Antibody swaps against a bacterial NIPSNAP family protein

The antibody Fv covers one helix of this bacterial NIPSNAP family protein, the loop leading into it and part of the neighbouring strands. Nothing here was tested at the bench: structures and binding effects alike are model predictions.

Target: MLIDIRIYQCKSGMREEFFELYEKYGRGPQTRILGKPYSFVKSIEDPNEFILMWSYEDLADREAKRALMWDDPDWQEYVKHSKALGAVVSQYNKLVETV

Starting Fv: VH: EVQLQQSGPELVKPGASVKMSCKASGYDLTDYTMHWVKQKPGQGLEWIGYIDSDSGLIKYNEKFKGKATLTSDKSSSTAYMELSSLTSEDSAVYYCARGAPMKYWGQGTLVTVSA VL: DIVMTQSPATLSVTPGDRVSLSCRASQSISNYLHWYRQKSHESPRLLIKYANTLESGIPSRFSGSGSGSDFTLSINSVEPEDVGVYYCQNSRDTPLTFGSGTKLEIK

Folding the sequences together gives this model.
Amino acid sequence: MLIDIRIYQCKSGMREEFFELYEKYGRGPQTRILGKPYSFVKSIEDPNEFILMWSYEDLADREAKRALMWDDPDWQEYVKHSKALGAVVSQYNKLVETV
Amino acid sequence: EVQLQQSGPELVKPGASVKMSCKASGYDLTDYTMHWVKQKPGQGLEWIGYIDSDSGLIKYNEKFKGKATLTSDKSSSTAYMELSSLTSEDSAVYYCARGAPMKYWGQGTLVTVSA
Amino acid sequence: DIVMTQSPATLSVTPGDRVSLSCRASQSISNYLHWYRQKSHESPRLLIKYANTLESGIPSRFSGSGSGSDFTLSINSVEPEDVGVYYCQNSRDTPLTFGSGTKLEIK
Repeated sequence: MLIDIRIYQCKSGMREEFFELYEKYGRGPQTRILGKPYSFVKSIEDPNEFILMWSYEDLADREAKRALMWDDPDWQEYVKHSKALGAVVSQYNKLVETV
Repeated sequence: EVQLQQSGPELVKPGASVKMSCKASGYDLTDYTMHWVKQKPGQGLEWIGYIDSDSGLIKYNEKFKGKATLTSDKSSSTAYMELSSLTSEDSAVYYCARGAPMKYWGQGTLVTVSA
Repeated sequence: DIVMTQSPATLSVTPGDRVSLSCRASQSISNYLHWYRQKSHESPRLLIKYANTLESGIPSRFSGSGSGSDFTLSINSVEPEDVGVYYCQNSRDTPLTFGSGTKLEIK
């Protein structure tokens, strides 16, 4: 099983505003296409950081599902709102496999 | 209006290197993988590798390891391929293409290696 | 590496003919199989994705079938603009190998 660990950094004070936007526009289309997140957590020590993890069968499954996500009209609507809000300023990704 | 605009043709000498570009517009470079494909005149398509600007993962066809180097620059929305130690076998058209399946293709960059 | 074998190498047809192009993978690739057409002096064009899904903007006379290791591209009524070289491609595992192509000609 492949896990895509995504660590996001938000502008100071904007993490919860981003969560509201994601809940409204992003969670629906993303979970419909990618399934349930492996984990979705917020950092205790950094109030502007959160972590979202997705599981896939392998790299080919990840490629296919991500392409479906980016082609999805509802996801594209979320992307417009997310860009306009500008809350997320950086991300760091790590692809890992279960042992 | 997704577009992949590749750099112009290159005429180079054996032993030199060449770096070509693929500028993506109409989408974010991190949304899809960028693939590179070789086609010698009158011949079929040969997959070189891809770069995933989202994760930083790069995969090469073993035949092109040491020959091709894939990079990208998110700020300029541009992917690059460098070919090193050129020989006549490297004379070909080189395409960039967005994500498997490869829905969008660049127009190709012709590389001619001439003694 | 997964070897993609296409047949026939060349197919000469009359407009209106029904044609089938074969692609065989050296091991199972599930439905991770895509079909492209390349016209002379042009970039390849995606026709069918994931074995049987028609890409948007591609005429409905094109269809794909198969799974595992045996795949077919069908054109139910060939038109003159369908001339070109047709490639299948594995996307199950790297290298994402192409077949050697089938050249479709009008006689």

Numbering runs sequentially along each chain. The target's helix presents acidic E63 and D71, basic R62 and R66, and nonpolar L59, A60, A64, A67 and W70. The loop carries E57 and D58; the strands contribute D4, R6, Q91, N93 and L95.

Mutant 1. Heavy-chain Y to K at position 32 (CDR-H1) and L to M at position 57 (CDR-H2) rank far below the start. The tyrosine lay against target A67 and W70 and hydrogen-bonded to D71, while the leucine touched L59. The mutant cannot be docked reliably, so what the replacements do is unknown.

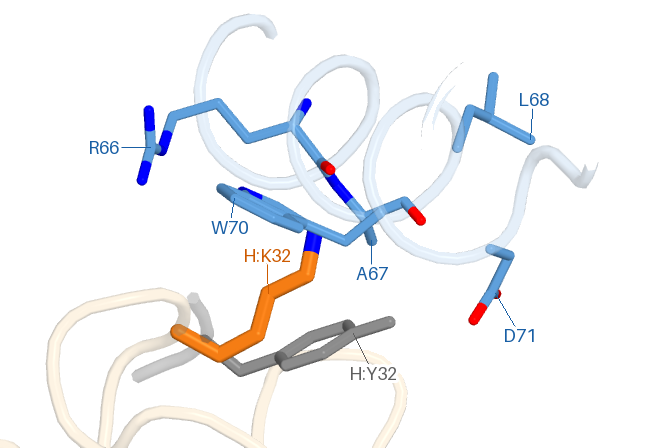
Heavy-chain Y to K at position 32, overlaid on the earlier pose near R66, A67, W70 and D71, with the old side chain gray, the new orange and target residues blue. Each close-up shows one of several predicted models, with close polar atoms joined by dashes; the text counts only contacts that most of the models share.

Mutant 2. With heavy-chain D to Y at position 31, D to S at position 52 and light-chain R to E at position 92 (CDR-L3), predicted affinity is far lower. The old residues met target W70, R62 and D58, respectively. No dependable pose emerges, but giving up two salt bridges and putting an acid near D58 are plausible costs.

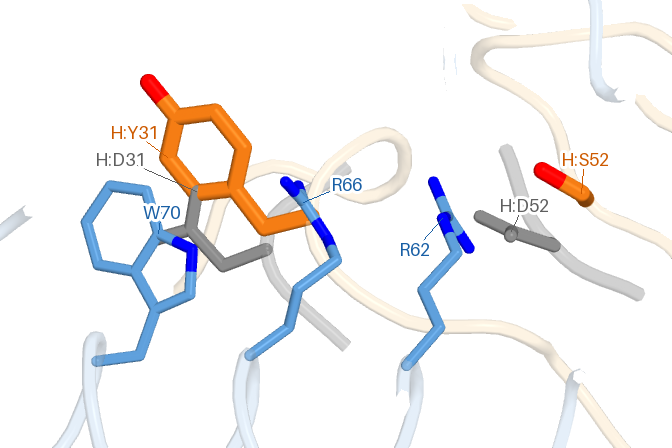
Heavy-chain D to Y at position 31 and D to S at position 52, with target R62, R66 and W70.

Mutant 3. Heavy-chain D to I at position 31 plus light-chain Y to R at position 32 (CDR-L1) is predicted to bind much more weakly. Isoleucine still touches target W70, and arginine trades contact with A60 for salt bridges to E57 and D58. However, heavy-chain Y32 loses W70 and D71, which may outweigh the new charge pairs.

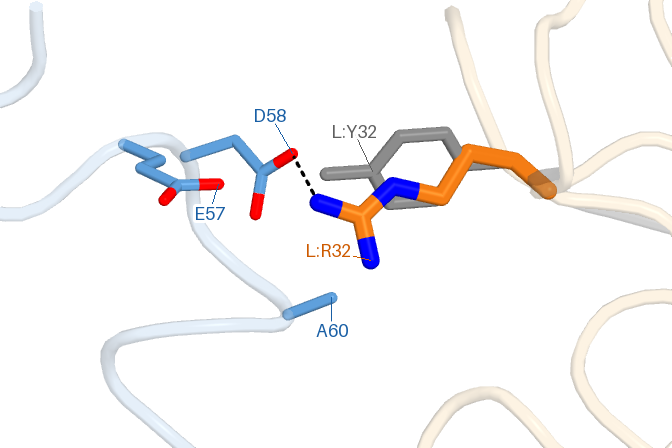
Light-chain Y to R at position 32 near target E57, D58 and A60, with the old binder overlaid on the new pose.

Mutant 4. Three heavy-chain swaps, D to V at position 31, Y to H at position 32 and T to Y at position 33, rank far lower. This stretch followed the target helix, with T33 hydrogen-bonded to E63. The new placement is uncertain; tyrosine may be too bulky for the threonine's space.

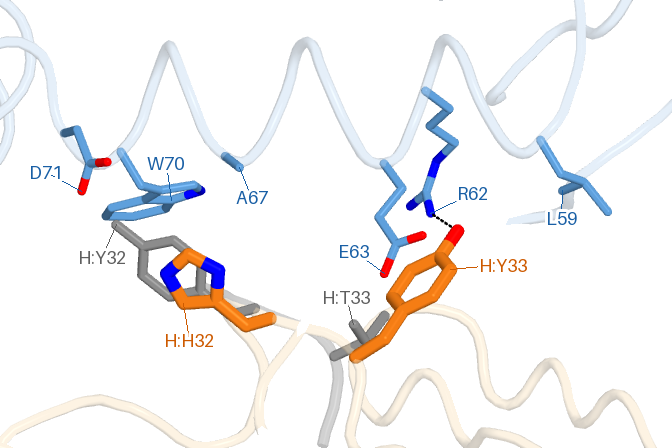
Heavy-chain Y to H at position 32 and T to Y at position 33, with target E63, A67, W70 and D71.

Mutant 5. Predicted binding is greatly reduced by heavy-chain T to N at position 30 and T to D at position 33. The threonines hydrogen-bonded to target R66 (through the backbone) and E63. The model finds no convincing arrangement, though an aspartate facing E63 would be expected to repel it.

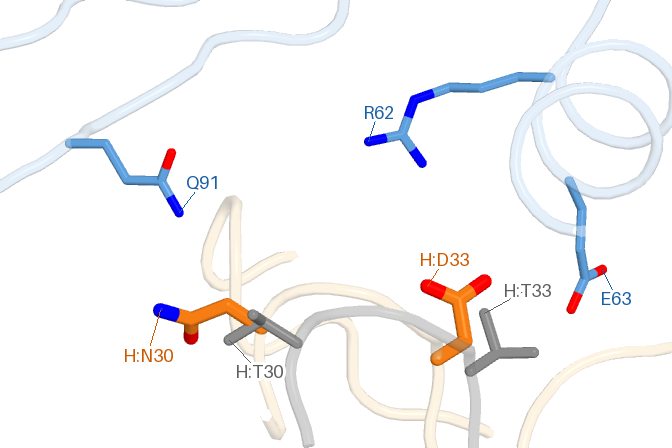
Heavy-chain T to N at position 30 and T to D at position 33, with target R62, E63 and Q91.

Mutant 6. Heavy-chain M to S at position 102 (CDR-H3) and light-chain S to R at position 30 (CDR-L1) rank higher. Neither old residue touched the target consistently, nor does the new serine. Arginine reaches target E57 to form a salt bridge, the likelier source of the gain, though the swaps are not tested separately. Both carry forward into the best design so far.

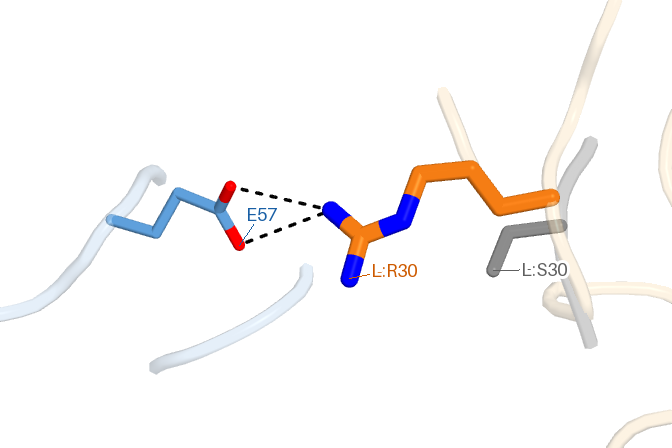
Light-chain S to R at position 30, with target E57.

Mutant 7. Heavy-chain Y to P at position 50 and L to R at position 57, both in CDR-H2, give far lower predicted affinity. Tyrosine grazed target L59, and leucine nestled against L59 and L95. The pose is unresolved; proline may distort the backbone, and arginine brings charge to a nonpolar patch.

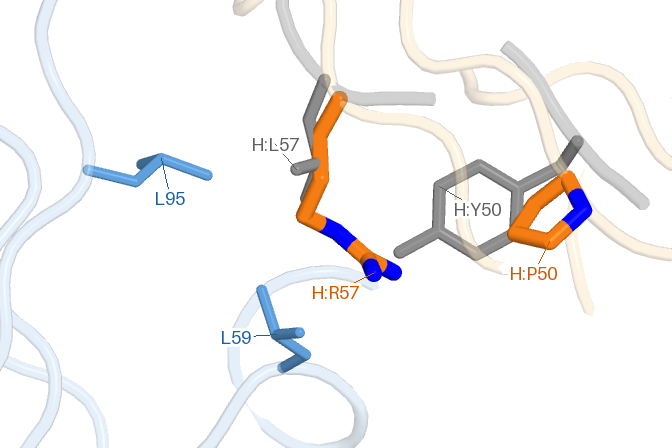
Heavy-chain Y to P at position 50 and L to R at position 57, with target L59 and L95.

Mutant 8. The mutant with heavy-chain T to M at position 30 and D to N at position 54 (CDR-H2) ranks far lower. Methionine loses the backbone bond to target R66 and only brushes Q91. Asparagine keeps hydrogen bonds to Q91 and N93 but, being neutral, forfeits salt bridges to R6, R62 and R66. Those probably matter more than relief from the like charge of target D4. Heavy-chain Y32 also loses A67 and D71.

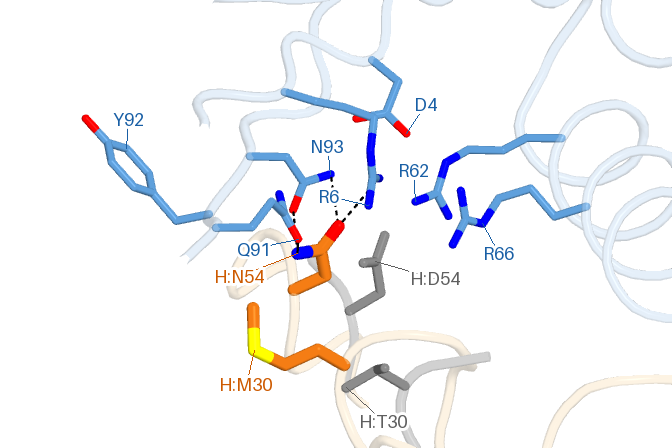
Heavy-chain T to M at position 30 and D to N at position 54, with target D4, R6, R62, R66, Q91 and N93.

Mutant 9. Heavy-chain D to E at position 52 and D to E at position 54 reduce predicted binding. E52 still pairs with target R62. E54 keeps R6, R66 and Q91 but loses R62 and N93, and heavy-chain T30 lets go of R66. Charge is unchanged, so side-chain length appears to matter too.

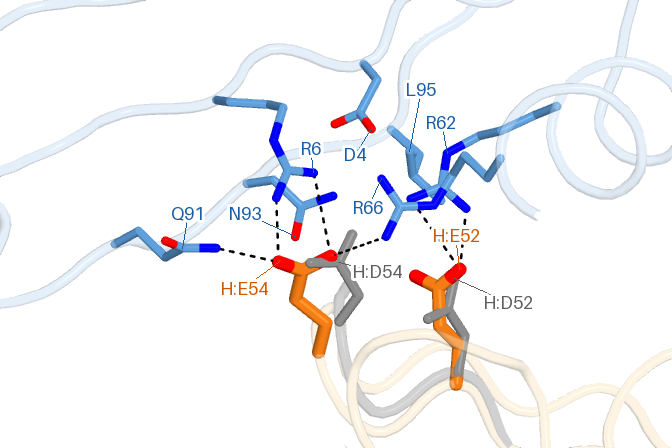
Heavy-chain D to E at positions 52 and 54, with target R6, R62, R66, Q91 and N93.

Mutant 10. Heavy-chain D to T at position 31, Y to W at position 50 and light-chain S to L at position 91 (CDR-L3) rank far lower. D31 leaned on target W70 and bonded to it through the backbone; the other two skimmed L59 and A60. Without a trustworthy pose, crowding by the larger residues is only a guess.

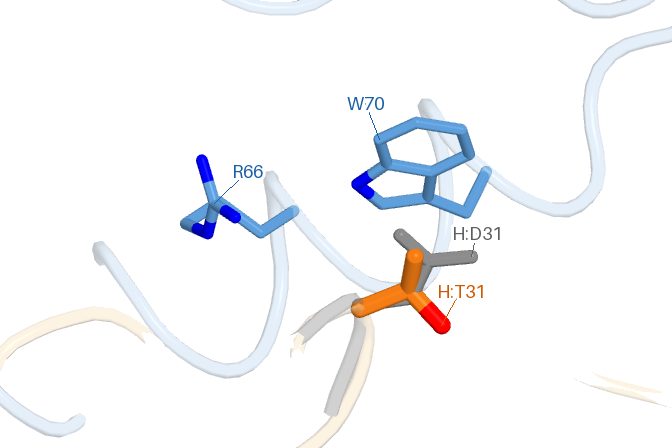
Heavy-chain D to T at position 31, with target R66 and W70.

Mutant 11. Predicted affinity is far lower with heavy-chain D to E at position 54, light-chain R to H at position 30 and light-chain S to V at position 91. The old residues held the target's arginine cluster, paired with E57 and brushed A60, respectively. The complex is not reliably modelled, but mostly neutral histidine is probably a poorer partner for E57.

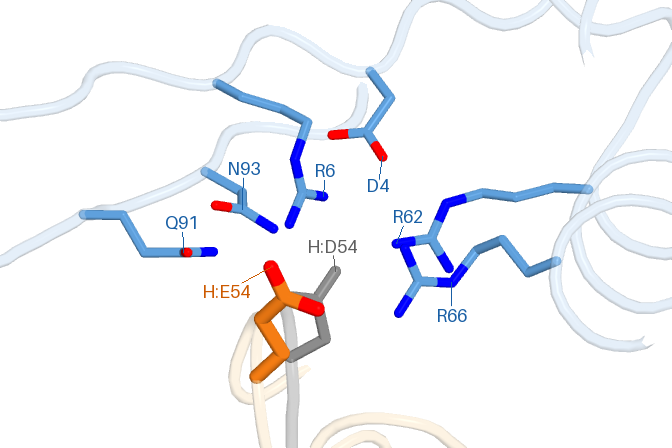
Heavy-chain D to E at position 54, overlaid on the earlier pose near target R6, R62, R66, Q91 and N93.

Mutant 12. Heavy-chain D to Q at position 31 with light-chain R to K at position 92 is predicted to bind more tightly. Glutamine stays against target W70, without the backbone hydrogen bond, and lysine preserves the salt bridge to D58. These contacts do not explain the gain. Both swaps join the best design so far.

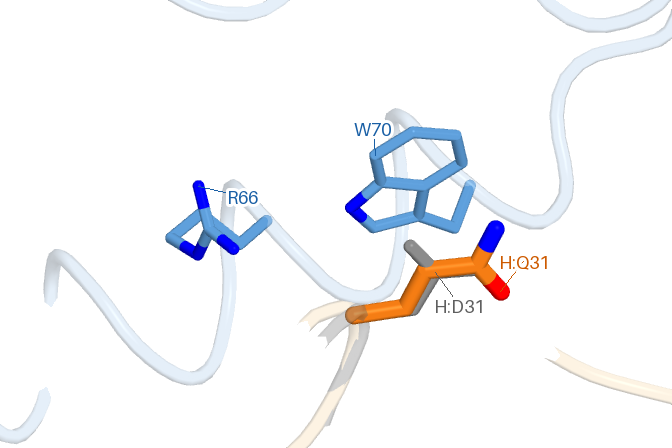
Heavy-chain D to Q at position 31, with target R66 and W70.

Mutant 13. Light-chain Y to L at position 50 (CDR-L2) and S to N at position 91 rank far lower. Leucine loses the tyrosine's contact with target A64, while asparagine, like serine, only skims A60. Heavy-chain D54 also loses its bond to Q91. A broad ring may be needed to reach the small alanine.

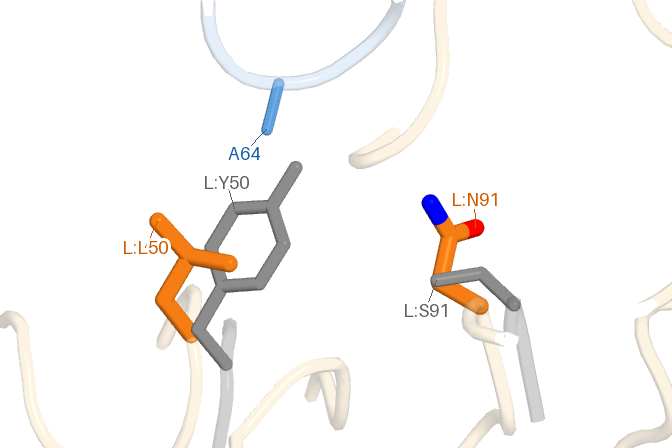
Light-chain Y to L at position 50 and S to N at position 91, with target A64.

Mutant 14. With heavy-chain T to Y at position 30, Y to R at position 32 and light-chain L to H at position 96 (CDR-L3), predicted binding is improved. Y30 keeps the backbone bond to target R66 and adds contact with W70. R32 leaves W70, stays against A67 and turns the hydrogen bond to D71 into a salt bridge. Heavy-chain D28 now pairs with K83, while light-chain position 96 still makes no lasting contact. The heavy-chain swaps seem complementary, one covering the tryptophan as the other engages the acid. All three are kept.

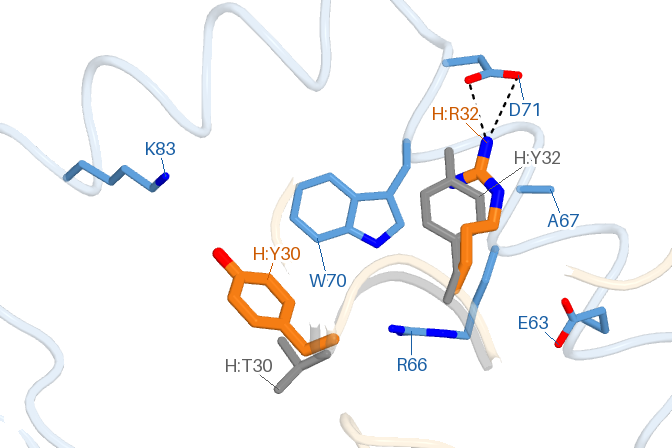
Heavy-chain T to Y at position 30 and Y to R at position 32, with target R66, A67, W70, D71 and K83.

Mutant 15. Heavy-chain Y to H at position 50 and S to Y at position 55 rank far below the best design so far. Histidine grazes target E63 instead of L59, and tyrosine adds N93 to the serine's L95 contact. Heavy-chain H35 gains a bond to E63, but T33 loses its own and Y30 releases R66, suggesting a shifted fit along the helix.

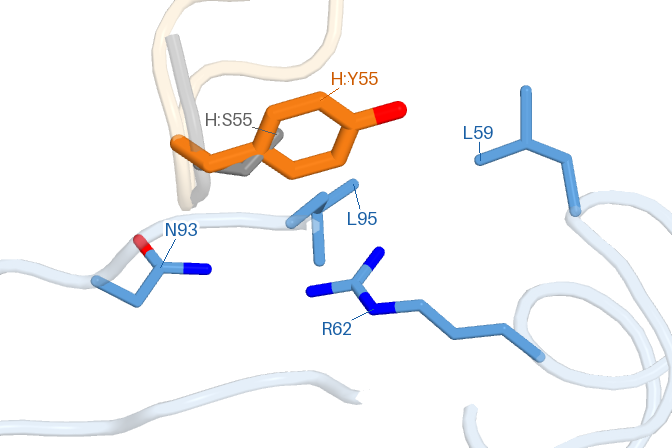
Heavy-chain S to Y at position 55, with target L59, R62, N93 and L95.

Mutant 16. Light-chain Y to N at position 50 and S to F at position 91 lower predicted affinity. Phenylalanine does no more than serine at target A60, and asparagine loses A64. As in mutant 13, the missing ring at position 50 is a plausible cause.

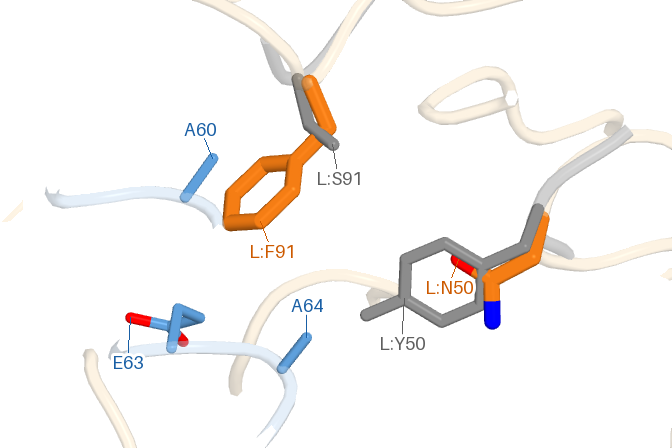
Light-chain Y to N at position 50 and S to F at position 91, with target A60, E63 and A64.

Mutant 17. Heavy-chain Y to E at position 30 with A to R at position 100 (CDR-H3) is predicted to bind much more weakly. Glutamate loses target R66 and W70. Arginine lies against A60 and E63 without forming a salt bridge, and the alanine's backbone bond to E63 disappears. Heavy-chain D54 loses bonds to Q91 and N93; new contacts with W70, D58 and D61 apparently do not compensate.

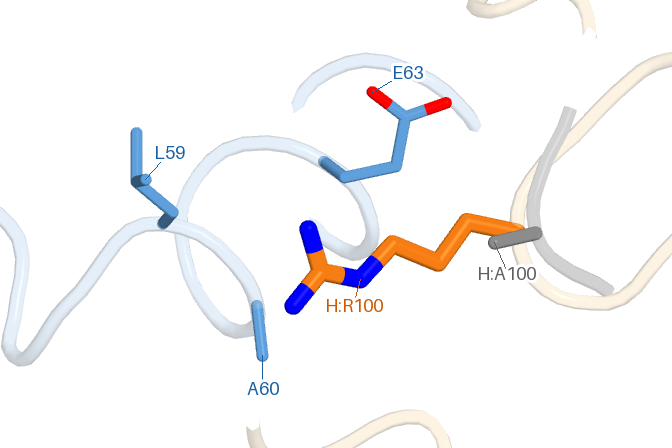
Heavy-chain A to R at position 100, with target L59, A60 and E63.

The best design overall is mutant 14, which includes the swaps from mutants 6 and 12. It ranks far higher than the start, and its interface is confidently predicted.

Final Fv: VH: EVQLQQSGPELVKPGASVKMSCKASGYDLYQRTMHWVKQKPGQGLEWIGYIDSDSGLIKYNEKFKGKATLTSDKSSSTAYMELSSLTSEDSAVYYCARGAPSKYWGQGTLVTVSA VL: DIVMTQSPATLSVTPGDRVSLSCRASQSIRNYLHWYRQKSHESPRLLIKYANTLESGIPSRFSGSGSGSDFTLSINSVEPEDVGVYYCQNSKDTPHTFGSGTKLEIK

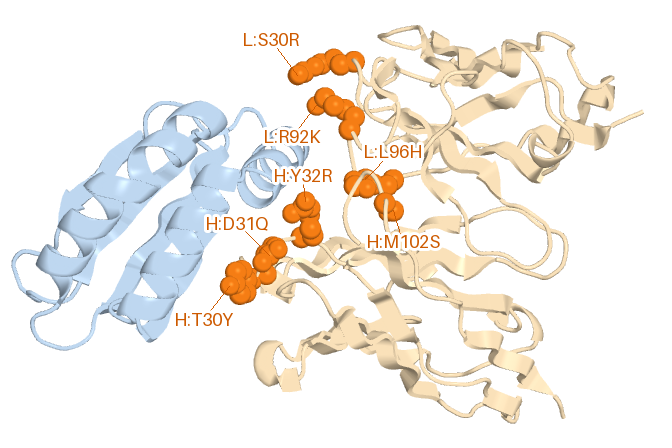
The whole final complex, with the target pale blue, the binder pale orange and side chains that differ from the start as orange spheres.

The predictions favor a binder that matches this surface's charges, though swaps made in groups leave individual credit uncertain. On the heavy chain, they favor short acids at positions 52 and 54 for the target's R6, R62 and R66 cluster. Along the helix, they favor tyrosine at 30 and glutamine at 31 against W70, arginine at 32 for D71, and small residues at 33 and 100 to hydrogen-bond with E63. Serine at 55 and leucine at 57 cover the patch formed by L59 and L95.

On the light chain, they favor positive side chains at 30 and 92 for target E57 and D58, and tyrosines at 32 and 50 over A60 and A64. The modelled results argue against neutralizing or lengthening heavy-chain D54, placing acids opposite target acids, enlarging heavy-chain 33, 55 or 100, and gaining a contact at the edge while loosening the hold on the helix.